# Reading a nanobody interface on VapC, mutation by mutation

The target is the bacterial tRNA(fMet)-specific endonuclease VapC.

Target sequence: MTRTYMLDTSICSFIMREQPEAVLKRLEQAVLRRQRIVVSAITYAEMRFGSTGKKASPRHARLVDAFFRRLDAVLPWDQAAVDAITEIRSALFAVGTPIGPNETAIAGHAIAAGAVLVTNNTREFERVPGLKLEDWVK

Starting nanobody, numbered sequentially along the chain: EVKLVESGGGLVQPGGSLRLSCAASGFIKFIASLGWYRQTPGKQRDLVADILVRGKTNYGDSVKGRFTISRDNTKNTVYLQMNSLKPEDTAVYYCAAITWHNLGNPYWGQGTQVTVSS

Predicted structure:
């Protein structure tokens, strides 16, 4: 049975820096089990933008490209993702516990994709109903 | 350590075919991709094709539809079938193994020359 892991921006950065080691060990386990590793188009956009900044080197840009080319997919913004994001936003507003807009988008995308969201920001994401989480840092 | 051994290069006429193979030996746990890059003098190595553990393939635009990458995961061997070869495909072709530990520092083979000329 193939599990899908969606990585957030921080986890992607940890993998590229090769620290903390715990993240790489968990990634190794997922790779050995041939599990699917993806990111949201939101995460891709964030990291592409960061690679064009004044402080970004050509080496950093190449590393970002190498990283994304080794993922199973960059998942697009499709109608299912938008519908899931909208429902999460509404549910969190109804109980007065909104989370950040990027976090809402990533959480909705993970739910729409049937993915486990890998993040070290569990405080915000714990409030999202139906979201499966793993913290690979700990 | 990882060793990559390419074979199958040579001289071929335009429109011809070649099949490259690359055998990976040594410890290659945690692999992200296996693939082929090519280089002409004075230029950087360009992606030709790679294949992920789960079988996803990527191709350079100039070789799409003509080249096919495949992998035998049980033998850690990757193949590049090159059809409809053009003089522009003339290059040294390098096998590359990229691990999640060293995304920026691939393991490289020694390279094999492919020459397409009439």
């Amino acid at each position: 049975m193939t599990r899908t892991y969606m990585l957030d921006t921080s986890i992607c950065s940890f993998i590229m820096r090769e620290q903390p080691e715990a993240v790489l060990k968990r990634l190794e386990q997922a790779v050995l089990r041939r599990q699917r590793i993806v990111v949201s188009a939101i995460t891709y956009a964030e990291m592409r933008f960061g690679s064009t900044g004044k402080k970004a080197s050509p080496r950093h840009a190449r590393l970002v490209d190498a990283f994304f080319r080794r993922l199973d997919a960059v998942l697009p913004w499709d109608q299912a993702a938008v519908d899931a994001i909208t429902e999460i936003r509404s549910a969190l507003f109804a109980v007065g516990t909104p989370i950040g807009p990027n976090e809402t988008a990533i959480a909705g995308h993970a739910i729409a994709a049937g993915a486990v969201l890998v993040t070290n920001n569990t405080r915000e994401f714990e409030r999202v109903p139906g979201l499966k989480l793993e913290d690979w840092v700990k | 350590e990882v060793k990559l051994v390419e074979s199958g290069g040579g001289l071929v006429q335009p429109g011809g075919s070649l099949r490259l193979s690359c055998a990976a030996s040594g410890f290659i746990k945690f692999i992200a991709s296996l693939g082929w890059y090519r280089q002409t003098p004075g230029k950087q190595r360009d992606l030709v094709a790679d294949i992920l553990v789960r079988g996803k393939t990527n191709y350079g635009d100039s070789v799409k539809g003509r080249f096919t990458i495949s992998r035998d995961n049980t033998k850690n061997t990757v193949y590049l079938q090159m059809n409809s070869l053009k003089p522009e495909d003339t290059a040294v072709y390098y096998c590359a193994a990229i691990t999640w530990h060293n995304l920026g520092n691939p393991y490289w083979g020694q390279g094999t020359q492919v020459t397409v000329s009439s």

Every structure and binding effect described here is computed by a prediction model, not measured.

## 1. What does V53D do?

The binder's V53, in CDR2, only grazes target V31 and R34.

Result: The predicted effect is negative, and the starting nanobody remains the baseline. The model cannot place this design reliably, so contacts offer no explanation, though a charge may be unwelcome beside the target's hydrophobic V31.

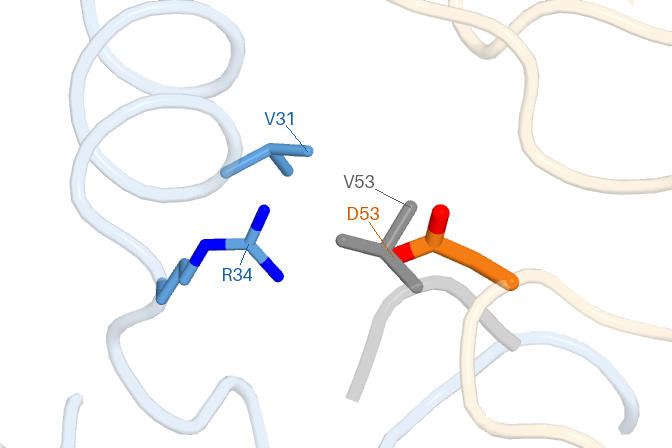
V53D, with the old side chain in gray, the new one in orange and target V31 and R34 in blue. These views use one predicted model apiece and draw its polar contacts as dashes; a bond that most other predictions lack is treated as absent in the text.

## 2. How does F30T fare?

In CDR1, F30 rests against the target's helical residues L24, L27 and E28.

Result: The predicted effect is positive, so F30T enters the baseline. T30 touches only target E28, while the binder's V53 settles against target V31 and its H101 gains a hydrogen bond to E28. Trading a purely hydrophobic ring for a polar group may suit this acidic neighborhood.

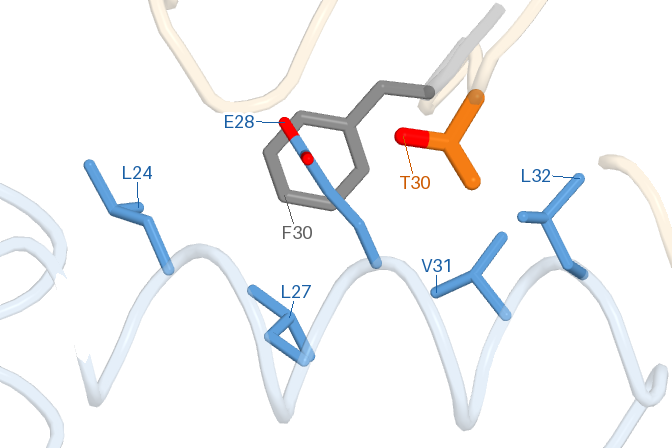
F30T beside target L24, L27 and E28.

## 3. What happens with V53T?

The binder's V53 now lies against target V31, and its backbone hydrogen-bonds to target R34.

Result: This mutation has a negative predicted effect and is dropped. T53 still meets V31 but loses the backbone bond. Binder D50 gains a salt bridge to target R69, while binder K56 and W100 lose contacts with target L71 and I15, respectively. Threonine is shaped like valine, which points to its polarity as the cost.

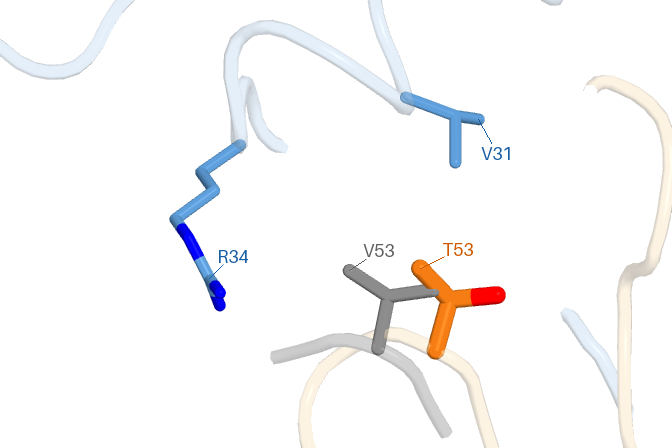
V53T with target V31 and R34.

## 4. And V53S?

Serine puts a smaller, polar side chain where the same valine meets target V31 and R34.

Result: The predicted effect is negative, so valine stays. S53 hardly reaches V31, and the binder loses contacts with target I15, R36 and L71. All three polar replacements suggest that this spot prefers a hydrophobic side chain.

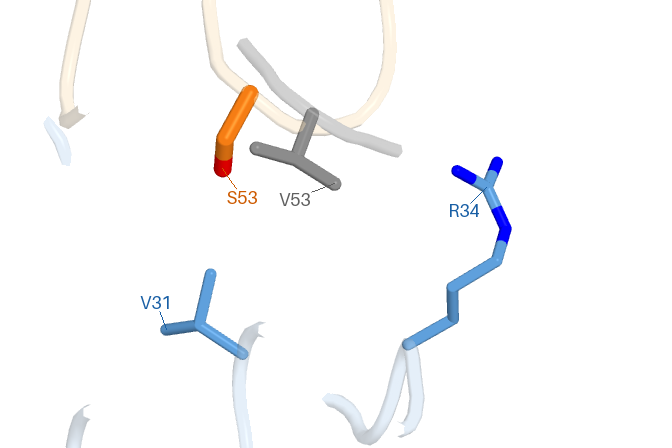
V53S near target V31 and R34.

## 5. What comes of T30Y?

Tyrosine brings a ring back to binder position 30, where threonine touches only target E28.

Result: The predicted effect is about neutral, and the baseline keeps T30. Y30 lies against target L24, K25 and E28, hydrogen-bonding to E21 and, through its backbone, E28. Binder Y37 gains a hydrogen bond to target R70, but H101 loses its bond to E28. Since a ring is tolerated, size alone probably does not explain phenylalanine's poorer showing.

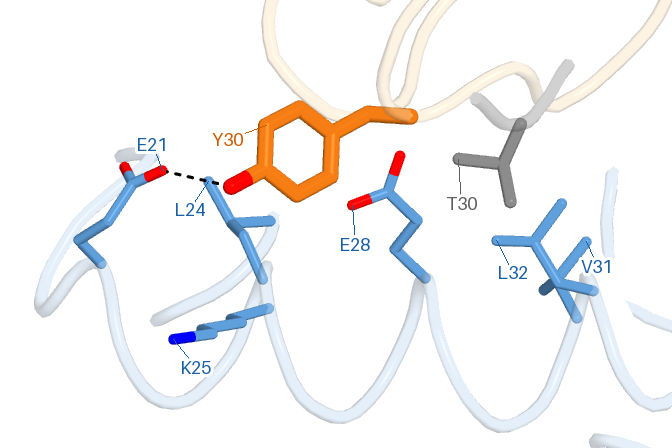
T30Y among target E21, L24, K25 and E28.

## 6. How does R54W play out?

R54 in CDR2 forms a salt bridge with target D72 and a hydrogen bond to the backbone of target R34. It also leans on R34 and the target's R36, despite their shared positive charge.

Result: A strongly negative predicted effect leaves R54 in place. No dependable binding arrangement emerges. Tryptophan cannot make the salt bridge, and its rigid rings may fit poorly where arginine can bend.

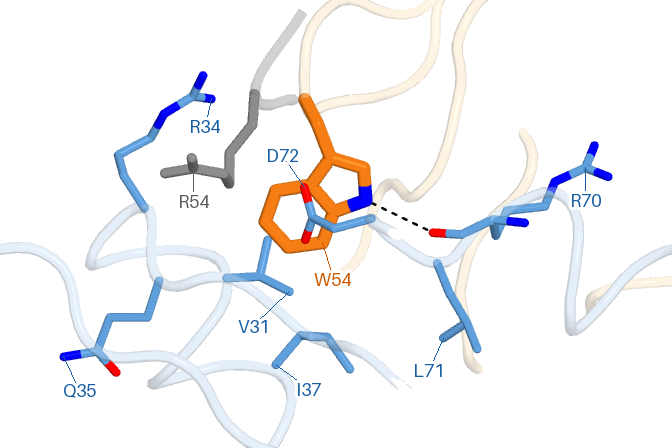
R54W with target R34, Q35, I37 and D72.

## 7. What does H101R do?

H101 in CDR3 touches target L24 and hydrogen-bonds to target E28.

Result: The predicted effect is positive, and H101R joins F30T in the baseline. R101 rests against L24 and E28 and forms salt bridges with both target E21 and E28. Arginine's reach and steady positive charge likely serve these glutamates better than the shorter, mostly uncharged histidine.

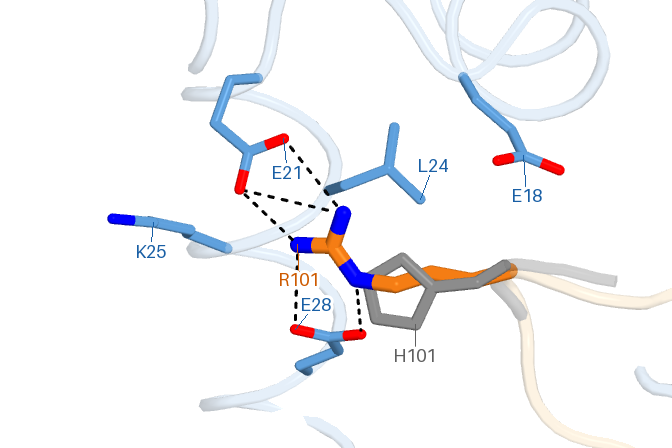
H101R facing target E21, L24 and E28.

## 8. What about T30S?

In this baseline, the binder's T30 just brushes target E28. Serine removes its methyl group.

Result: The mutation is roughly neutral in the prediction and is not kept. S30 sits against E28, suggesting that the methyl matters little.

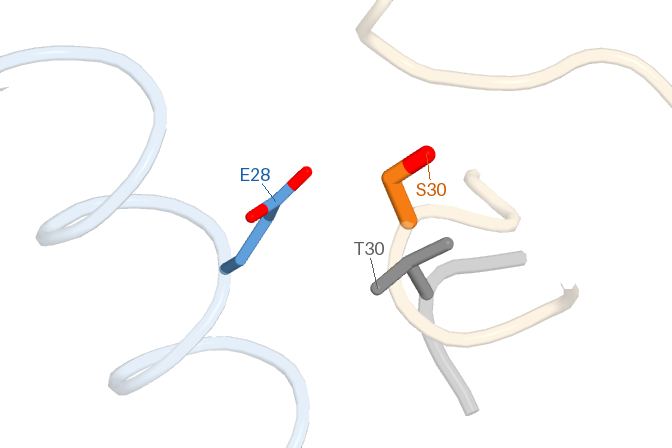
T30S next to target E28.

## 9. How does R101M fare?

Methionine replaces the binder arginine that touches target L24 and bridges target E21 and E28.

Result: The predicted effect is large and negative, so R101 stays. M101 still contacts L24 and E28, but both salt bridges vanish. Elsewhere, binder R54 stops leaning on target R34 and R36, and new contacts with target R69 and L71 do not compensate. Length without charge seems insufficient.

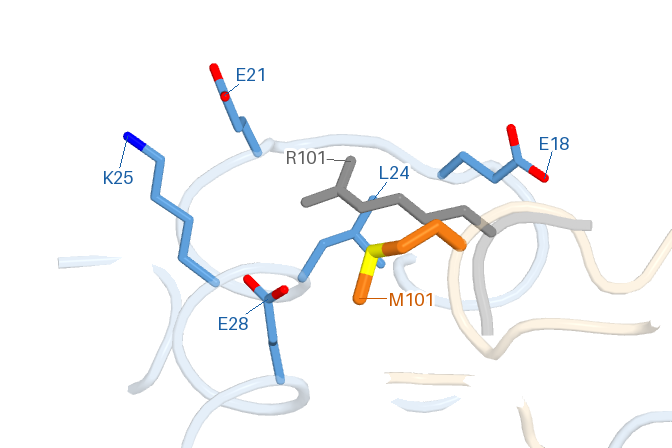
R101M with target E21, L24 and E28.

## 10. What happens with D50E?

D50 in CDR2 makes salt bridges with target R69 and R70. Glutamate extends the acid by one carbon.

Result: With an essentially neutral predicted effect, D50 is retained. E50 keeps both bridges, while target R70 gains a hydrogen bond from binder Y37 and loses touch with binder L103. The site appears to accept an acid of either length.

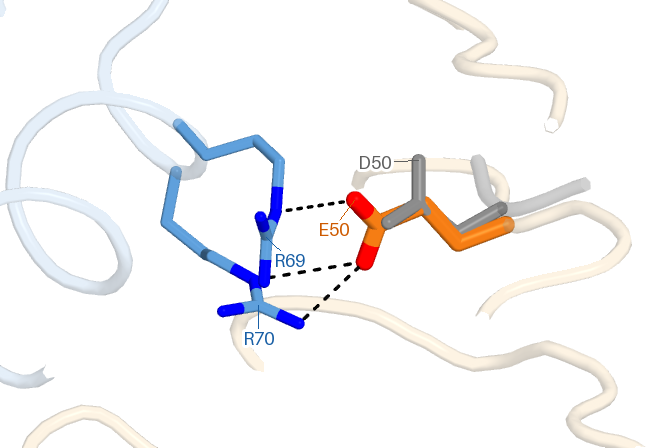
D50E opposite target R69 and R70.

## 11. What comes of L103I?

L103 in CDR3 nestles against L63, A66, F67 and R70 on a helical stretch of the target.

Result: The predicted effect is negative, and leucine remains. I103 keeps the hydrophobic partners but misses R70, and binder R54 no longer leans on target R34. The two side chains are isomers, so branching nearer the backbone probably worsens the fit.

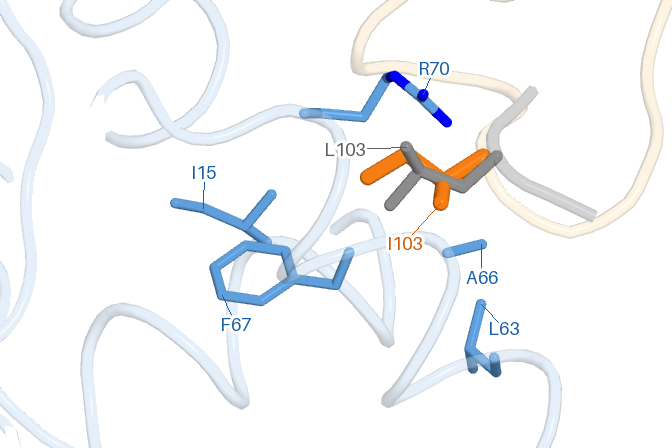
L103I beside target L63, A66, F67 and R70.

## 12. How does K29S play out?

K29 in CDR1 lies against target L32.

Result: K29S has a positive predicted effect and is added to the baseline. S29 still touches L32, and binder W100 loses its contact with target I15, so the contacts do not explain the gain. Removing a long, charged side chain beside a leucine is one possible benefit.

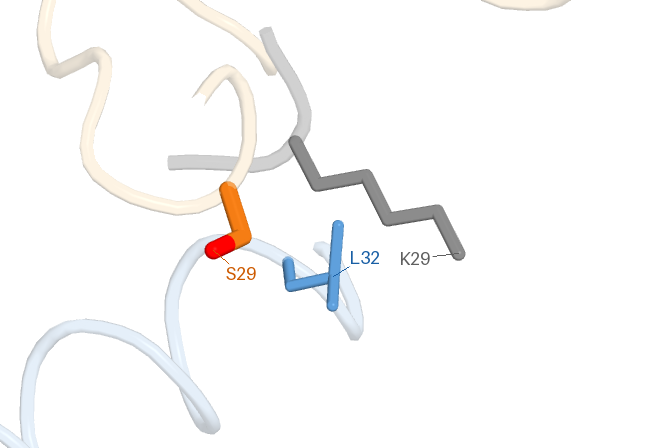
K29S next to target L32.

## 13. What does K56Q do?

K56 in CDR2 hydrogen-bonds to the backbone of target L71 and rests against target D72.

Result: The predicted effect is negative, so K56 stays. Q56 bonds to the backbone of D72 instead. Binder V53 and W100 both lose target V31, and binder L103 loses target R70. Lysine's reach and charge may help seat the whole interface.

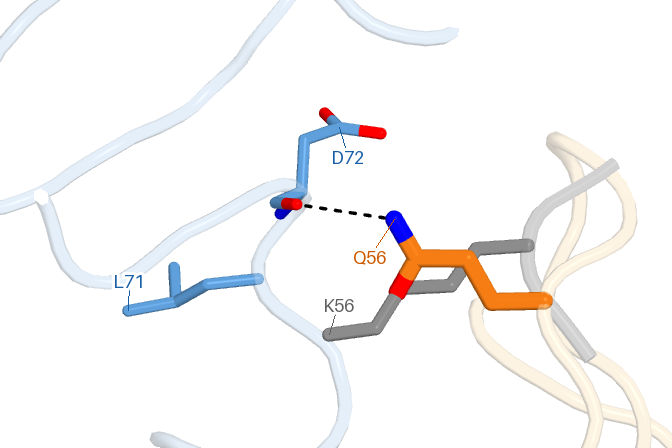
K56Q with target L71 and D72.

## 14. What about R54E?

This mutation reverses the charge of binder R54, which pairs with target D72 while touching target R34 and R36.

Result: Its predicted effect is negative, and it is set aside. E54 loses arginine's contacts and sits near D72, which probably repels it. Binder I31 picks up target E28, V31 and L32, but other contacts go, including binder D50's salt bridge to target R70.

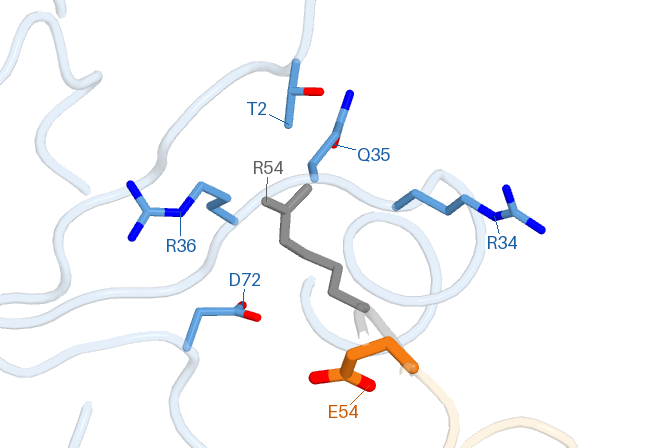
R54E among target R34, R36 and D72.

## 15. And R54N?

Short, uncharged asparagine replaces the same arginine amid target R34, R36 and D72.

Result: Again the predicted effect is negative, and the baseline holds. N54 makes only a hydrogen bond to D72, and other binder residues lose contacts with target V31, R70 and L71. That bond seems a poor substitute for arginine's network.

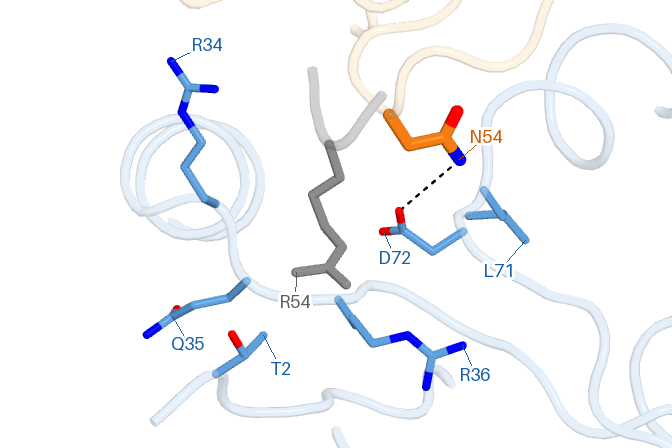
R54N near target R34, R36 and D72.

## 16. How does T30H fare?

The binder's T30, resting against target E28, becomes histidine.

Result: The predicted effect is close to neutral, so threonine remains. H30 makes the same contact, consistent with a position that accepts polar groups on side chains of many sizes.

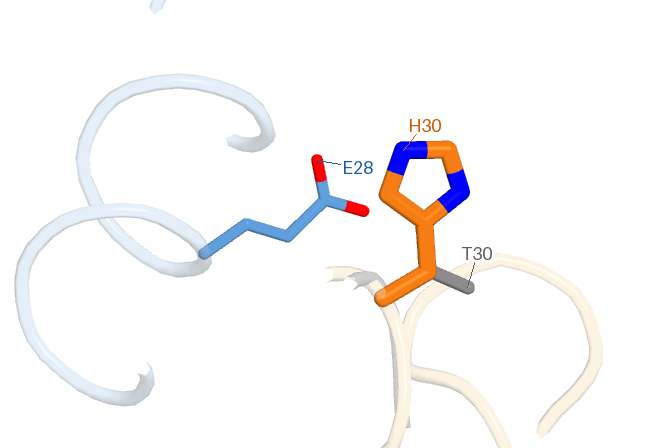
T30H beside target E28.

## 17. What happens with R54Y?

Tyrosine takes the place of binder R54, the partner of target R34, R36 and D72.

Result: The predicted effect is strongly negative, and arginine is kept. Y54 hydrogen-bonds to the backbone at target Q35 and I37 and lies against I37, L71 and D72. The salt bridge is gone, however, as are binder K56's bond to L71 and binder L103's contact with target R70. As with tryptophan, a bulky ring may add to the cost of losing the charge.

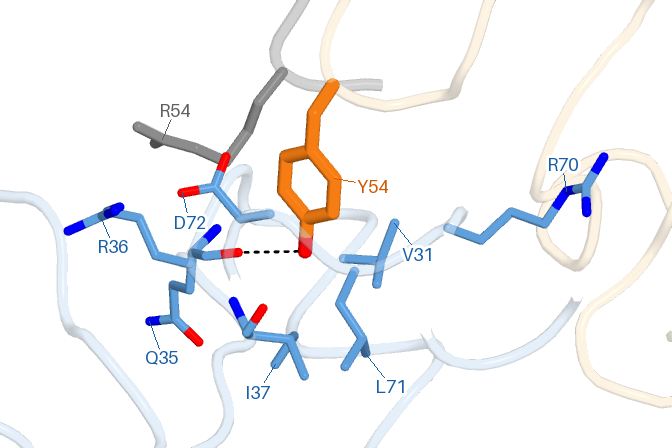
R54Y with target Q35, I37, L71 and D72.

## 18. What comes of R101L?

Leucine replaces binder R101, which touches target L24 and pairs with target E21 and E28.

Result: A large negative effect is predicted, so R101 stays. The model finds no trustworthy placement for this design. Together with methionine, it suggests that a hydrophobic side chain cannot stand in for the charge between these glutamates.

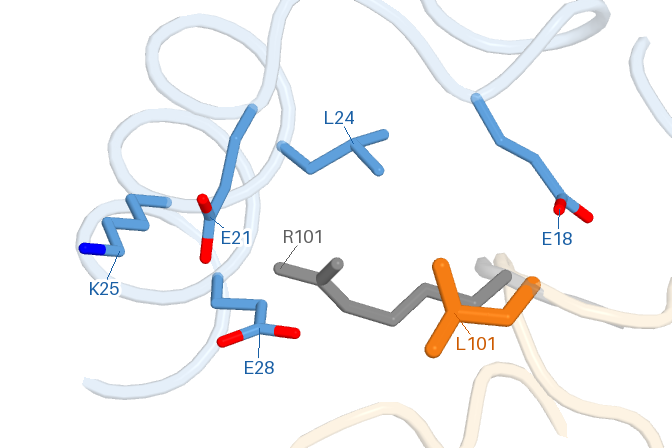
R101L facing target E21, L24 and E28.

## What VapC wants from a binder

The best design carries K29S, F30T and H101R. Its predicted binding is far better than that of the starting nanobody, and its interface is modelled with confidence.

Final sequence: EVKLVESGGGLVQPGGSLRLSCAASGFISTIASLGWYRQTPGKQRDLVADILVRGKTNYGDSVKGRFTISRDNTKNTVYLQMNSLKPEDTAVYYCAAITWRNLGNPYWGQGTQVTVSS

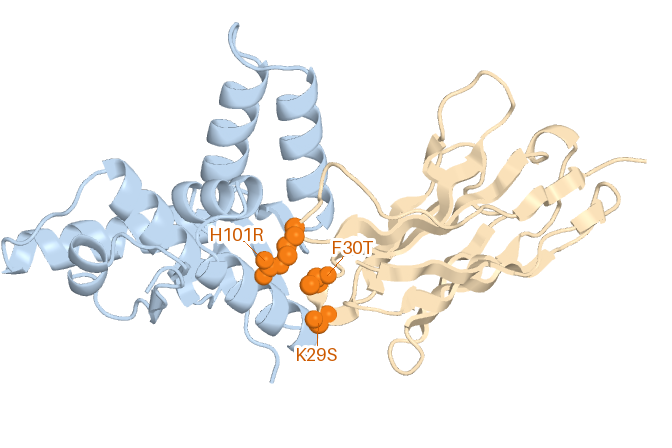
The final complex, with VapC in pale blue, the nanobody in pale orange and the K29S, F30T and H101R side chains as orange spheres.

Above all, the predictions favor two binder arginines: R54, reaching target D72 and the backbone of R34, and R101, spanning target E21 and E28. They also favor lysine at binder position 56 near target L71 and D72, valine at 53 against target V31, and leucine at 103 on the surface around target F67.

Either acid serves at binder position 50, facing target R70. That arginine also meets binder A32, S33, L52, I98 and W100, and W100 extends to target L27, E28, V31 and F67, though none of these five positions is varied here. In CDR1, the predictions prefer serine to lysine at 29, while threonine, serine, histidine and tyrosine do about equally well at 30.

The largest predicted penalties come from aromatic rings at binder position 54 and hydrophobic side chains at 101. The predictions also discourage glutamate or asparagine at 54, polar residues at 53, glutamine at 56, isoleucine at 103 and phenylalanine at 30.